The target is a polymerase beta nucleotidyltransferase domain-containing protein from Ignavibacteria, and the binder is a 63-residue minibinder.

Target sequence: MKDERLNNIVKILIDKLHPKKLILFGSRGKEVASFNSDYDIAVDTNQISIREKRELKEKIDEIIGLHKFDLVFLKEVEKGFADLIQKTGKVIYER

Starting binder sequence: MLEEFYEAILNPDASAEEIKKEIRRLRRYYKERKEKGEFTPLEFKQMRYYLYNLEKKLKKKEQ

Predicted complex (target, then binder):
């Protein structure tokens, strides 16, 4: 991957969540050089506690600077949204 | 309501005119929800992603 911040985010997510799949969706699916761009990543894994989600997000926020990071758990969102993400997003990791 | 937009995104037979109509409907729905403060951050991300996919589909149809 050409985005070093994204690579680091992915490594943390794999290490902490052991996911079946990670999917990049939203604006980062285009190669756009913009300030404060969002990283929208969907994950296929079992749910984790609210505390664990907070700790994970804090760790990732430390490395992304001014960019924003959103993590969407595919098992937690409306079926239509999850299905669209899986059909249209960019799979960036799959075990 | 959002199910209608999801189905439009996936319909391979939708004409450019039908897609434009759905884009206008989704933009209106988005604006109305935002003005009323009737949204969650996840709902807005969902609506934005649906709109992105409709616009991408329209661009392909008009080629």
């Amino acid at each position: 991957m050409k985005d070093e911040r994204l690579n680091n985010i992915v490594k943390i997510l794999i290490d902490k969540l052991h996911p079946k799949k990670l999917i990049l969706f939203g604006s980062r699916g285009k190669e756009v050089a913009s300030f404060n761009s969002d990283y929208d990543i969907a994950v296929d894994t079992n749910q984790i506690s609210i505390r664990e989600k907070r700790e994970l997000k804090e760790k990732i926020d430390e490395i992304i600077g001014l960019h924003k990071f959103d993590l969407v758990f595919l098992k937690e969102v409306e079926k239509g949204f999850a299905d669209l993400i899986q059909k249209t997003g960019k799979v960036i990791y799959e075990r | 309501m959002l199910e209608e937009f999801y189905e439009a995104i996936l319909n391979p037979d939708a004409s450019a005119e039908e897609i434009k109509k759905e884009i206008r409907r989704l933009r209106r729905y988005y604006k109305e929800r935002k003005e009323k403060g009737e949204f969650t951050p996840l709902e807005f991300k969902q609506m934005r992603y649906y709109l992105y996919n409709l616009e991408k589909k329209l661009k392909k149809k008009e080629q």

Every structure and every outcome described here is a computed prediction; none of it has been measured in a laboratory.

In trial 1, introduced into the starting binder, R27E/E43Q gives a predicted affinity that is conserved, so the starting design remains the current lead. Arg27 on helix 2 and Glu43 on helix 3 have no steady contact with the target, and neither do Glu27 and Gln43. Elsewhere, the binder's Asn53 loses its packing against the target's Thr88. Reversing a charge at position 27 probably matters little because nothing on the target is close enough to respond.

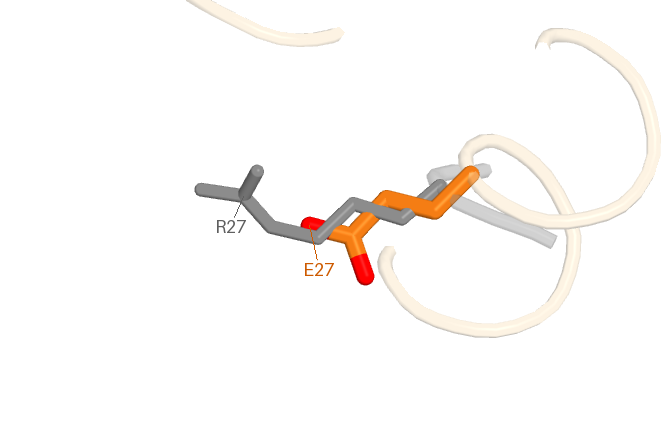
Close-up of R27E, with the old side chain in gray and the new one in orange; target residues would be blue, but none is close enough to be drawn. Here and below, any dashes link polar atoms that lie close in one sampled model; only those that persist from model to model count as bonds in the text.

Trial 2 works on both outer helices. Predicted annotation for Y6R/K45N/Y49Q: strongly affinity-reducing. The current lead is unchanged. In it, Tyr6 on helix 1 packs on the target's Gly80, Asp83 and Leu84 and hydrogen-bonds to Asp83. Lys45 on helix 3 forms salt bridges with the target's Asp40 and Asp70, while Tyr49 packs on Phe25, Gly26, Phe81, Leu84 and Ile85 and hydrogen-bonds to Thr88 and the backbone of Gly89. With the substitutions, the binder can't be placed reliably on the target. A likely reason is the loss of two aromatic rings and of a positive charge facing aspartates, though the three changes can't be separated.

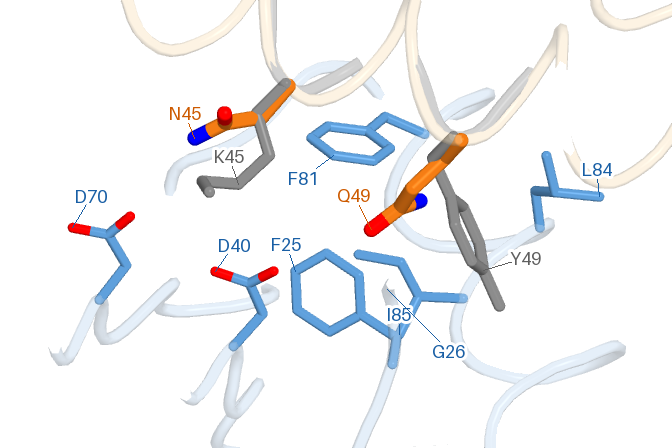
Y49Q and K45N, with the variant laid onto the earlier design's pose, near the target's Phe25, Gly26, Asp40, Asp70, Phe81, Leu84 and Ile85.

In trial 3, carrying Y6S/L10F/K45Y, the binder is probably a much weaker binder than the current lead, which stays in place. Leu10, on helix 1, had packed on the target's Lys87; Tyr6 and Lys45 had the contacts described above. No trustworthy interface is predicted for the new side chains. Serine offers far less surface than tyrosine, and tyrosine lacks lysine's positive charge, so both changes may contribute. The share due to Phe10 is unknown.

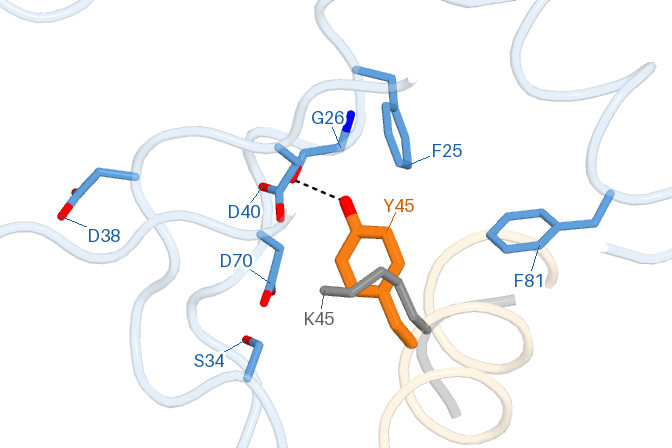
K45Y beside the target's Phe25, Gly26, Ser34, Asp38, Asp40, Asp70 and Phe81.

In trial 4, introduced into the binder, Q46Y/Y49E gives a predicted affinity that is severely compromised, and the current lead stands. Gln46 on helix 3 had hydrogen-bonded to the target's Glu78 and packed on Phe81, next to the broad contacts of Tyr49. The variant has no dependable predicted pose. A charged glutamate is probably a poor replacement for an aromatic ring among Phe25, Phe81, Leu84 and Ile85, but Tyr46 could also be at fault.

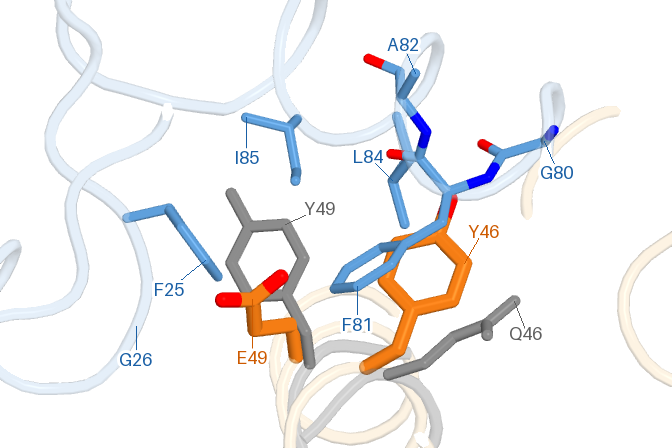
Q46Y and Y49E, with the variant laid onto the earlier design's pose, near the target's Phe25, Gly26, Gly80, Phe81, Ala82, Leu84 and Ile85.

Trial 5 makes one change on helix 2. Predicted annotation for R25D: affinity-enhancing. The variant becomes the current lead, and Asp25 is carried forward. Neither Arg25 nor Asp25 has a steady contact with the target. The substitution reverses a charge, but the contacts do not explain the gain.

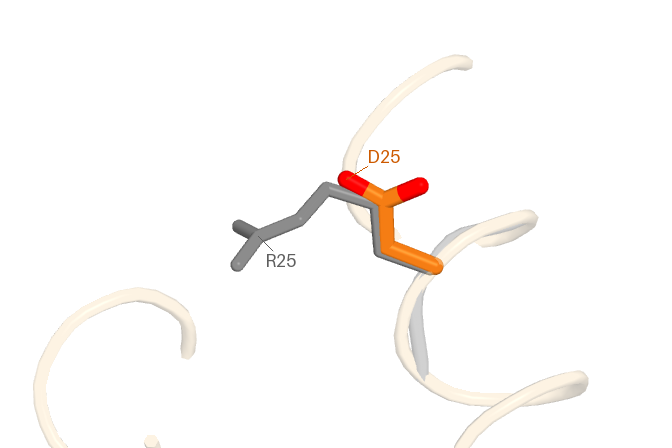
R25D, with the old binder laid onto the new pose; no target residue is close enough to be drawn.

In trial 6, carrying L10M/K34E/P41A, the binder is probably no different a binder from the current lead, which is kept. Met10 packs on the target's Lys87 just as Leu10 does. Positions 34 on helix 2 and 41 on helix 3 have no steady target contact before or after. Leucine and methionine are both hydrophobic and similar in size, which may be why the exchange is tolerated.

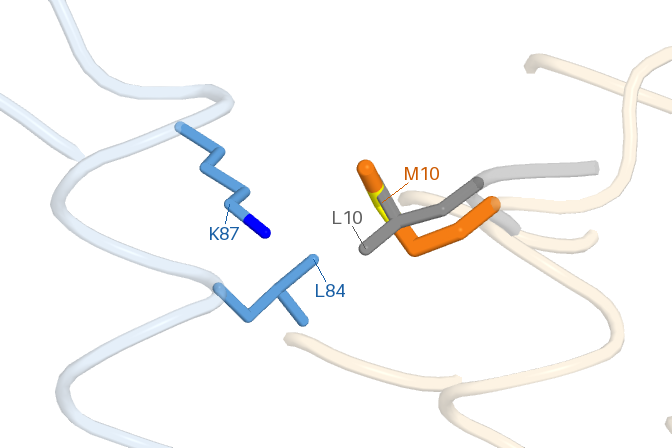
L10M beside the target's Leu84 and Lys87.

In trial 7, introduced into the binder, I9R/F44R/N53D gives a predicted affinity that is severely compromised, leaving the current lead as it was. Ile9 on helix 1 had packed on the target's Leu84, Phe44 on helix 3 on Phe35, and Asn53 on Thr88. None of these contacts can be relied on in the variant's model. Placing charged arginines where hydrophobic side chains met Leu84 and Phe35 is a plausible cause, although Asp53 isn't ruled out.

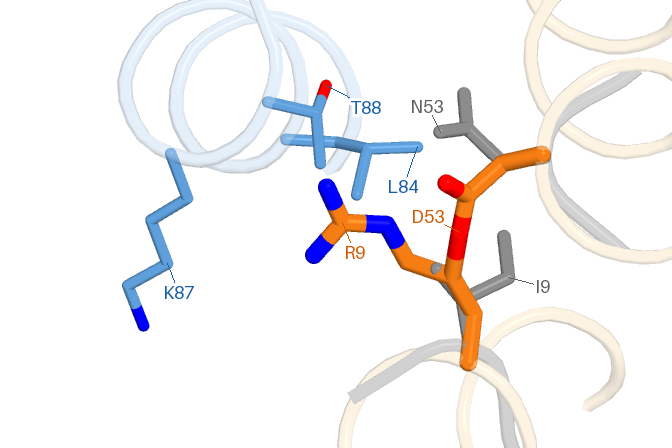
N53D and I9R, with the variant laid onto the earlier design's pose, near the target's Leu84, Lys87 and Thr88.

Trial 8 exchanges one aromatic residue for another on helix 3. Predicted annotation for Y50W: strongly affinity-reducing. The current lead does not change. Tyr50's side chain hydrogen-bonds to the backbone of the target's Phe81, and the residue packs on Phe81 and Leu84. With Trp50, the predicted placement is too uncertain to read. Tryptophan is bulkier and has no hydroxyl group, so aromaticity alone is apparently not enough here.

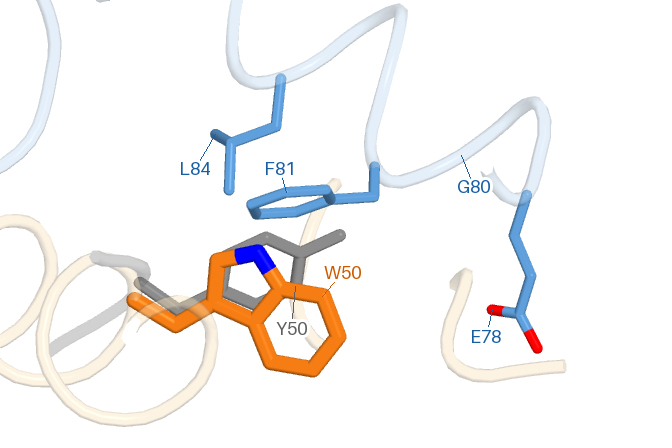
Y50W beside the target's Glu78, Gly80, Phe81 and Leu84.

In trial 9, carrying K59R, the binder is probably no different a binder from the current lead, which is retained. Lys59, toward the end of helix 3, makes only marginal contact with the target's Glu31, and Arg59 does the same. Both side chains are positively charged, which fits the unchanged result.

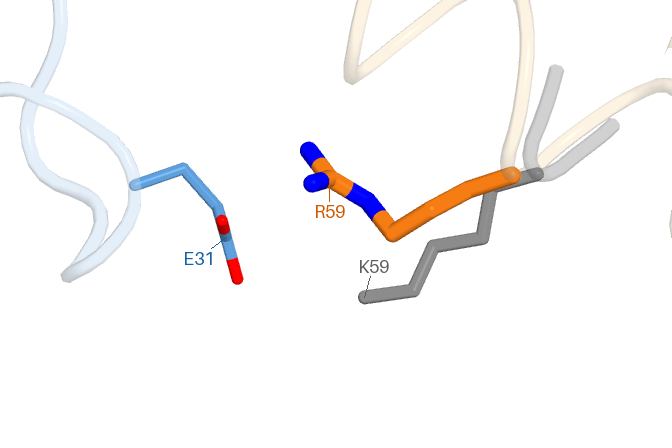
K59R beside the target's Glu31.

In trial 10, introduced into the binder, K56E gives a predicted affinity that is conserved, and the current lead remains. This helix 3 position has no steady contact with the target as either lysine or glutamate. Without a partner in reach, the reversed charge probably has little to act on.

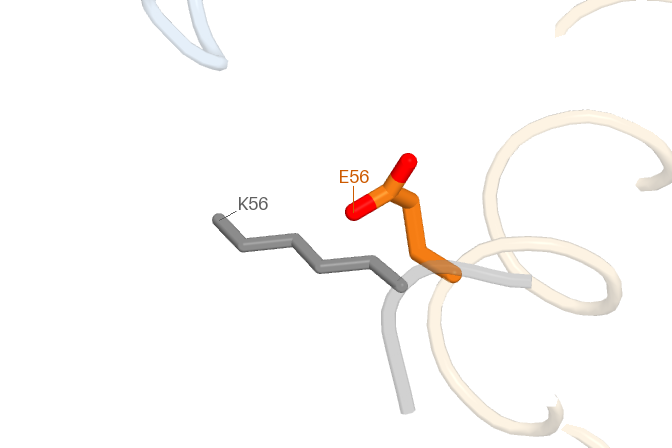
K56E, with no target residue close enough to be drawn.

Trial 11 changes one residue on each helix. Predicted annotation for L10M/R27K/Y52L: affinity-enhancing. All three substitutions are carried forward in the new current lead. Met10 keeps its packing on the target's Lys87, and position 27 still has no steady contact. On helix 3, Tyr52 had packed on the target's Ser27, whereas Leu52 packs on Gly26; Asn53 now also packs on Leu84. The smaller, hydrophobic leucine may suit this spot, but the gain belongs to the set as a whole.

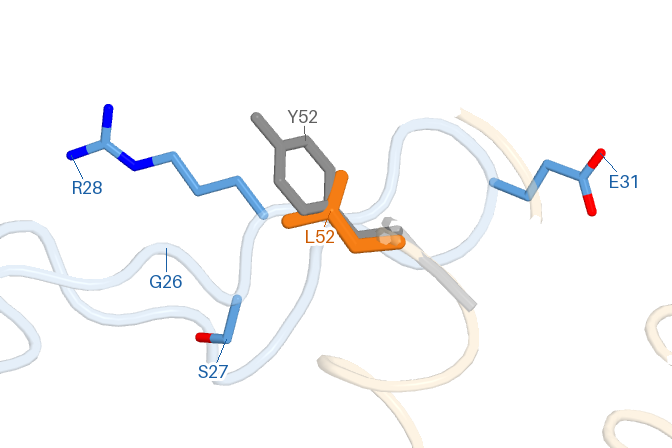
Y52L beside the target's Gly26, Ser27, Arg28 and Glu31.

In trial 12, carrying R48W, the binder is probably no different a binder from the current lead, which is kept. Arg48 on helix 3 only grazes the target's Ser27, Ser34 and Asn36, while Trp48 packs on Gly26. The added aromatic contact brings no predicted gain, perhaps because losing arginine's charge offsets it.

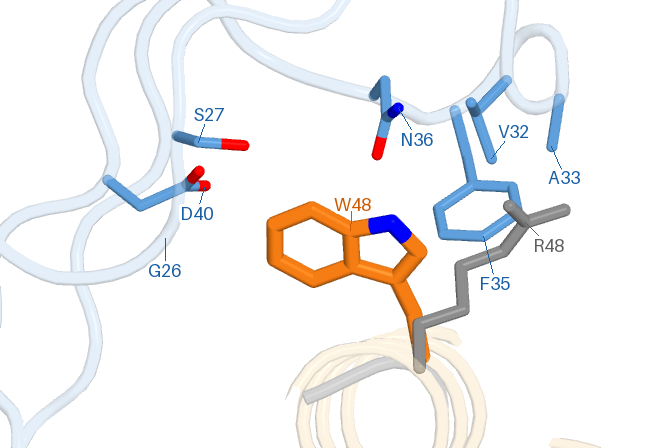
R48W beside the target's Gly26, Ser27, Val32, Ala33, Phe35, Asn36 and Asp40.

In trial 13, introduced into the binder, L42F/K45R/R48S gives a predicted affinity that is severely compromised, so the current lead holds. Leu42 on helix 3 packs on the target's Val77; Phe42 reaches both Val77 and Phe81. Arg45 keeps the salt bridges with Asp40 and Asp70 but loses lysine's packing on Phe25, and Ser48 has no steady contact. Tyr6 gains a hydrogen bond to Lys87 but no longer packs on Gly80, and Asn53 loses Leu84. Bulkier side chains at 42 and 45 may disturb their surroundings, but the culprit can't be isolated.

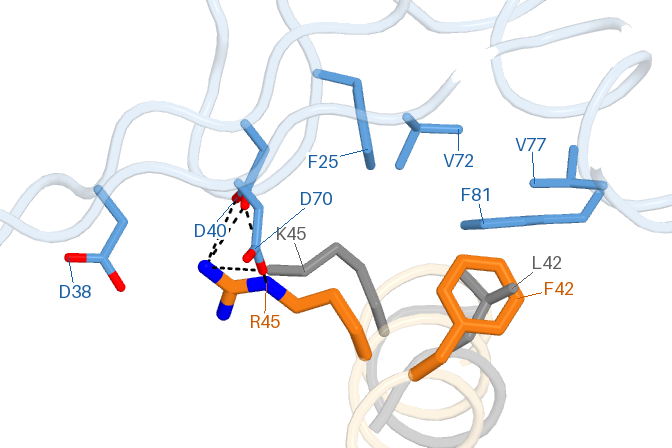
K45R and L42F beside the target's Phe25, Asp38, Asp40, Asp70, Val72, Val77 and Phe81.

Trial 14 returns to position 53 on helix 3. Predicted annotation for N53F: affinity-reducing. The current lead is unaltered. Asn53 packs on the target's Leu84; Phe53 packs on Leu84 and Thr88. The listed contacts increase, so they do not explain the loss.

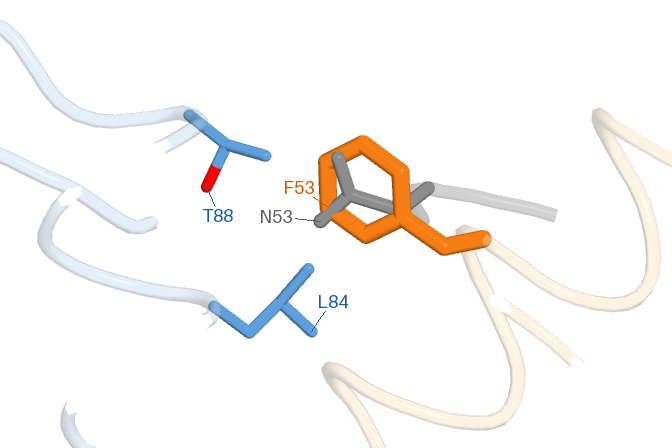
N53F beside the target's Leu84 and Thr88.

In trial 15, carrying L42G, the binder is probably a weaker binder than the current lead, which stays. Leu42's packing on the target's Val77 disappears, and Gly42 has only a faint contact with Phe81. Glycine has no side chain to fill the space, which probably accounts for the loss.

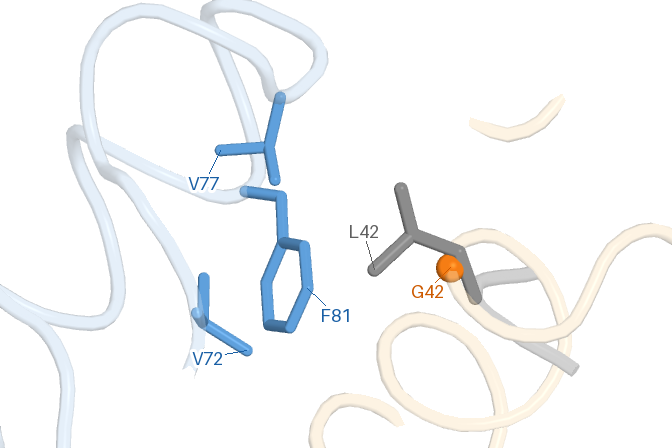
L42G beside the target's Val72, Val77 and Phe81.

In trial 16, introduced into the binder, E43Q/K56E gives a predicted affinity that is improved, and both substitutions enter the new current lead. Position 43 still has no steady contact. Glu56 now packs on the target's Lys30 and forms a salt bridge with it, while Tyr49 gains packing on Lys30 and Asn53 a hydrogen bond to it. Opposite charges offer a plausible reason, but the pair was not separated, and K56E alone was neutral in an earlier lead that lacked this contact.

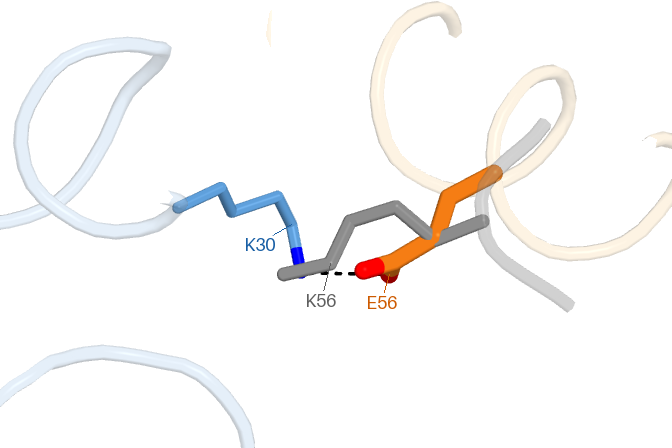
K56E beside the target's Lys30.

The overall best design is the one from trial 16, carrying R25D/L10M/R27K/E43Q/Y52L/K56E relative to the start. It is predicted to bind far better than the starting design, with a confidently modelled interface.

Final binder sequence: MLEEFYEAIMNPDASAEEIKKEIRDLKRYYKERKEKGEFTPLQFKQMRYYLLNLEEKLKKKEQ

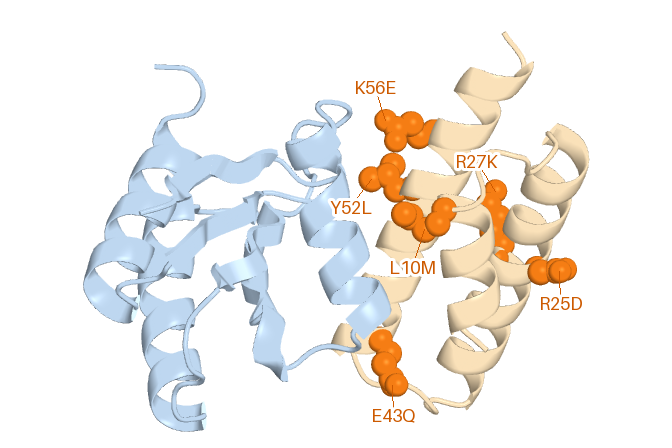
The whole final complex, with the target in pale blue, the binder in pale orange and the side chains that differ from the start as orange spheres.

The predictions favor a binder that meets this target with helices 1 and 3. The clearest lessons come from single substitutions: keep tyrosine at 50, where even tryptophan fails; keep a hydrophobic side chain such as leucine at 42, where glycine costs affinity; and keep asparagine at 53 rather than phenylalanine.

Other lessons rest on combined changes and are less certain. Tyrosine at 6 and 49 and lysine at 45, facing Asp40 and Asp70, look worth keeping, since every variant that altered them fell sharply. Arginine at 45 preserved the salt bridges yet still appeared in a failing set. Ile9 and Gln46 also seem best left alone. Position 10 accepts leucine or methionine, leucine at 52 appears in a favorable set, and glutamate at 56 looks useful when it can reach Lys30.

Away from the contacts, positions 27, 34, 41 and 43 tolerate the changes tried, and aspartate at 25 helps for reasons the contacts don't show. What the predictions advise against is placing charge in the hydrophobic contacts around Phe25, Phe81 and Leu84, removing the side chain at 42, or assuming that a larger aromatic residue will bind better.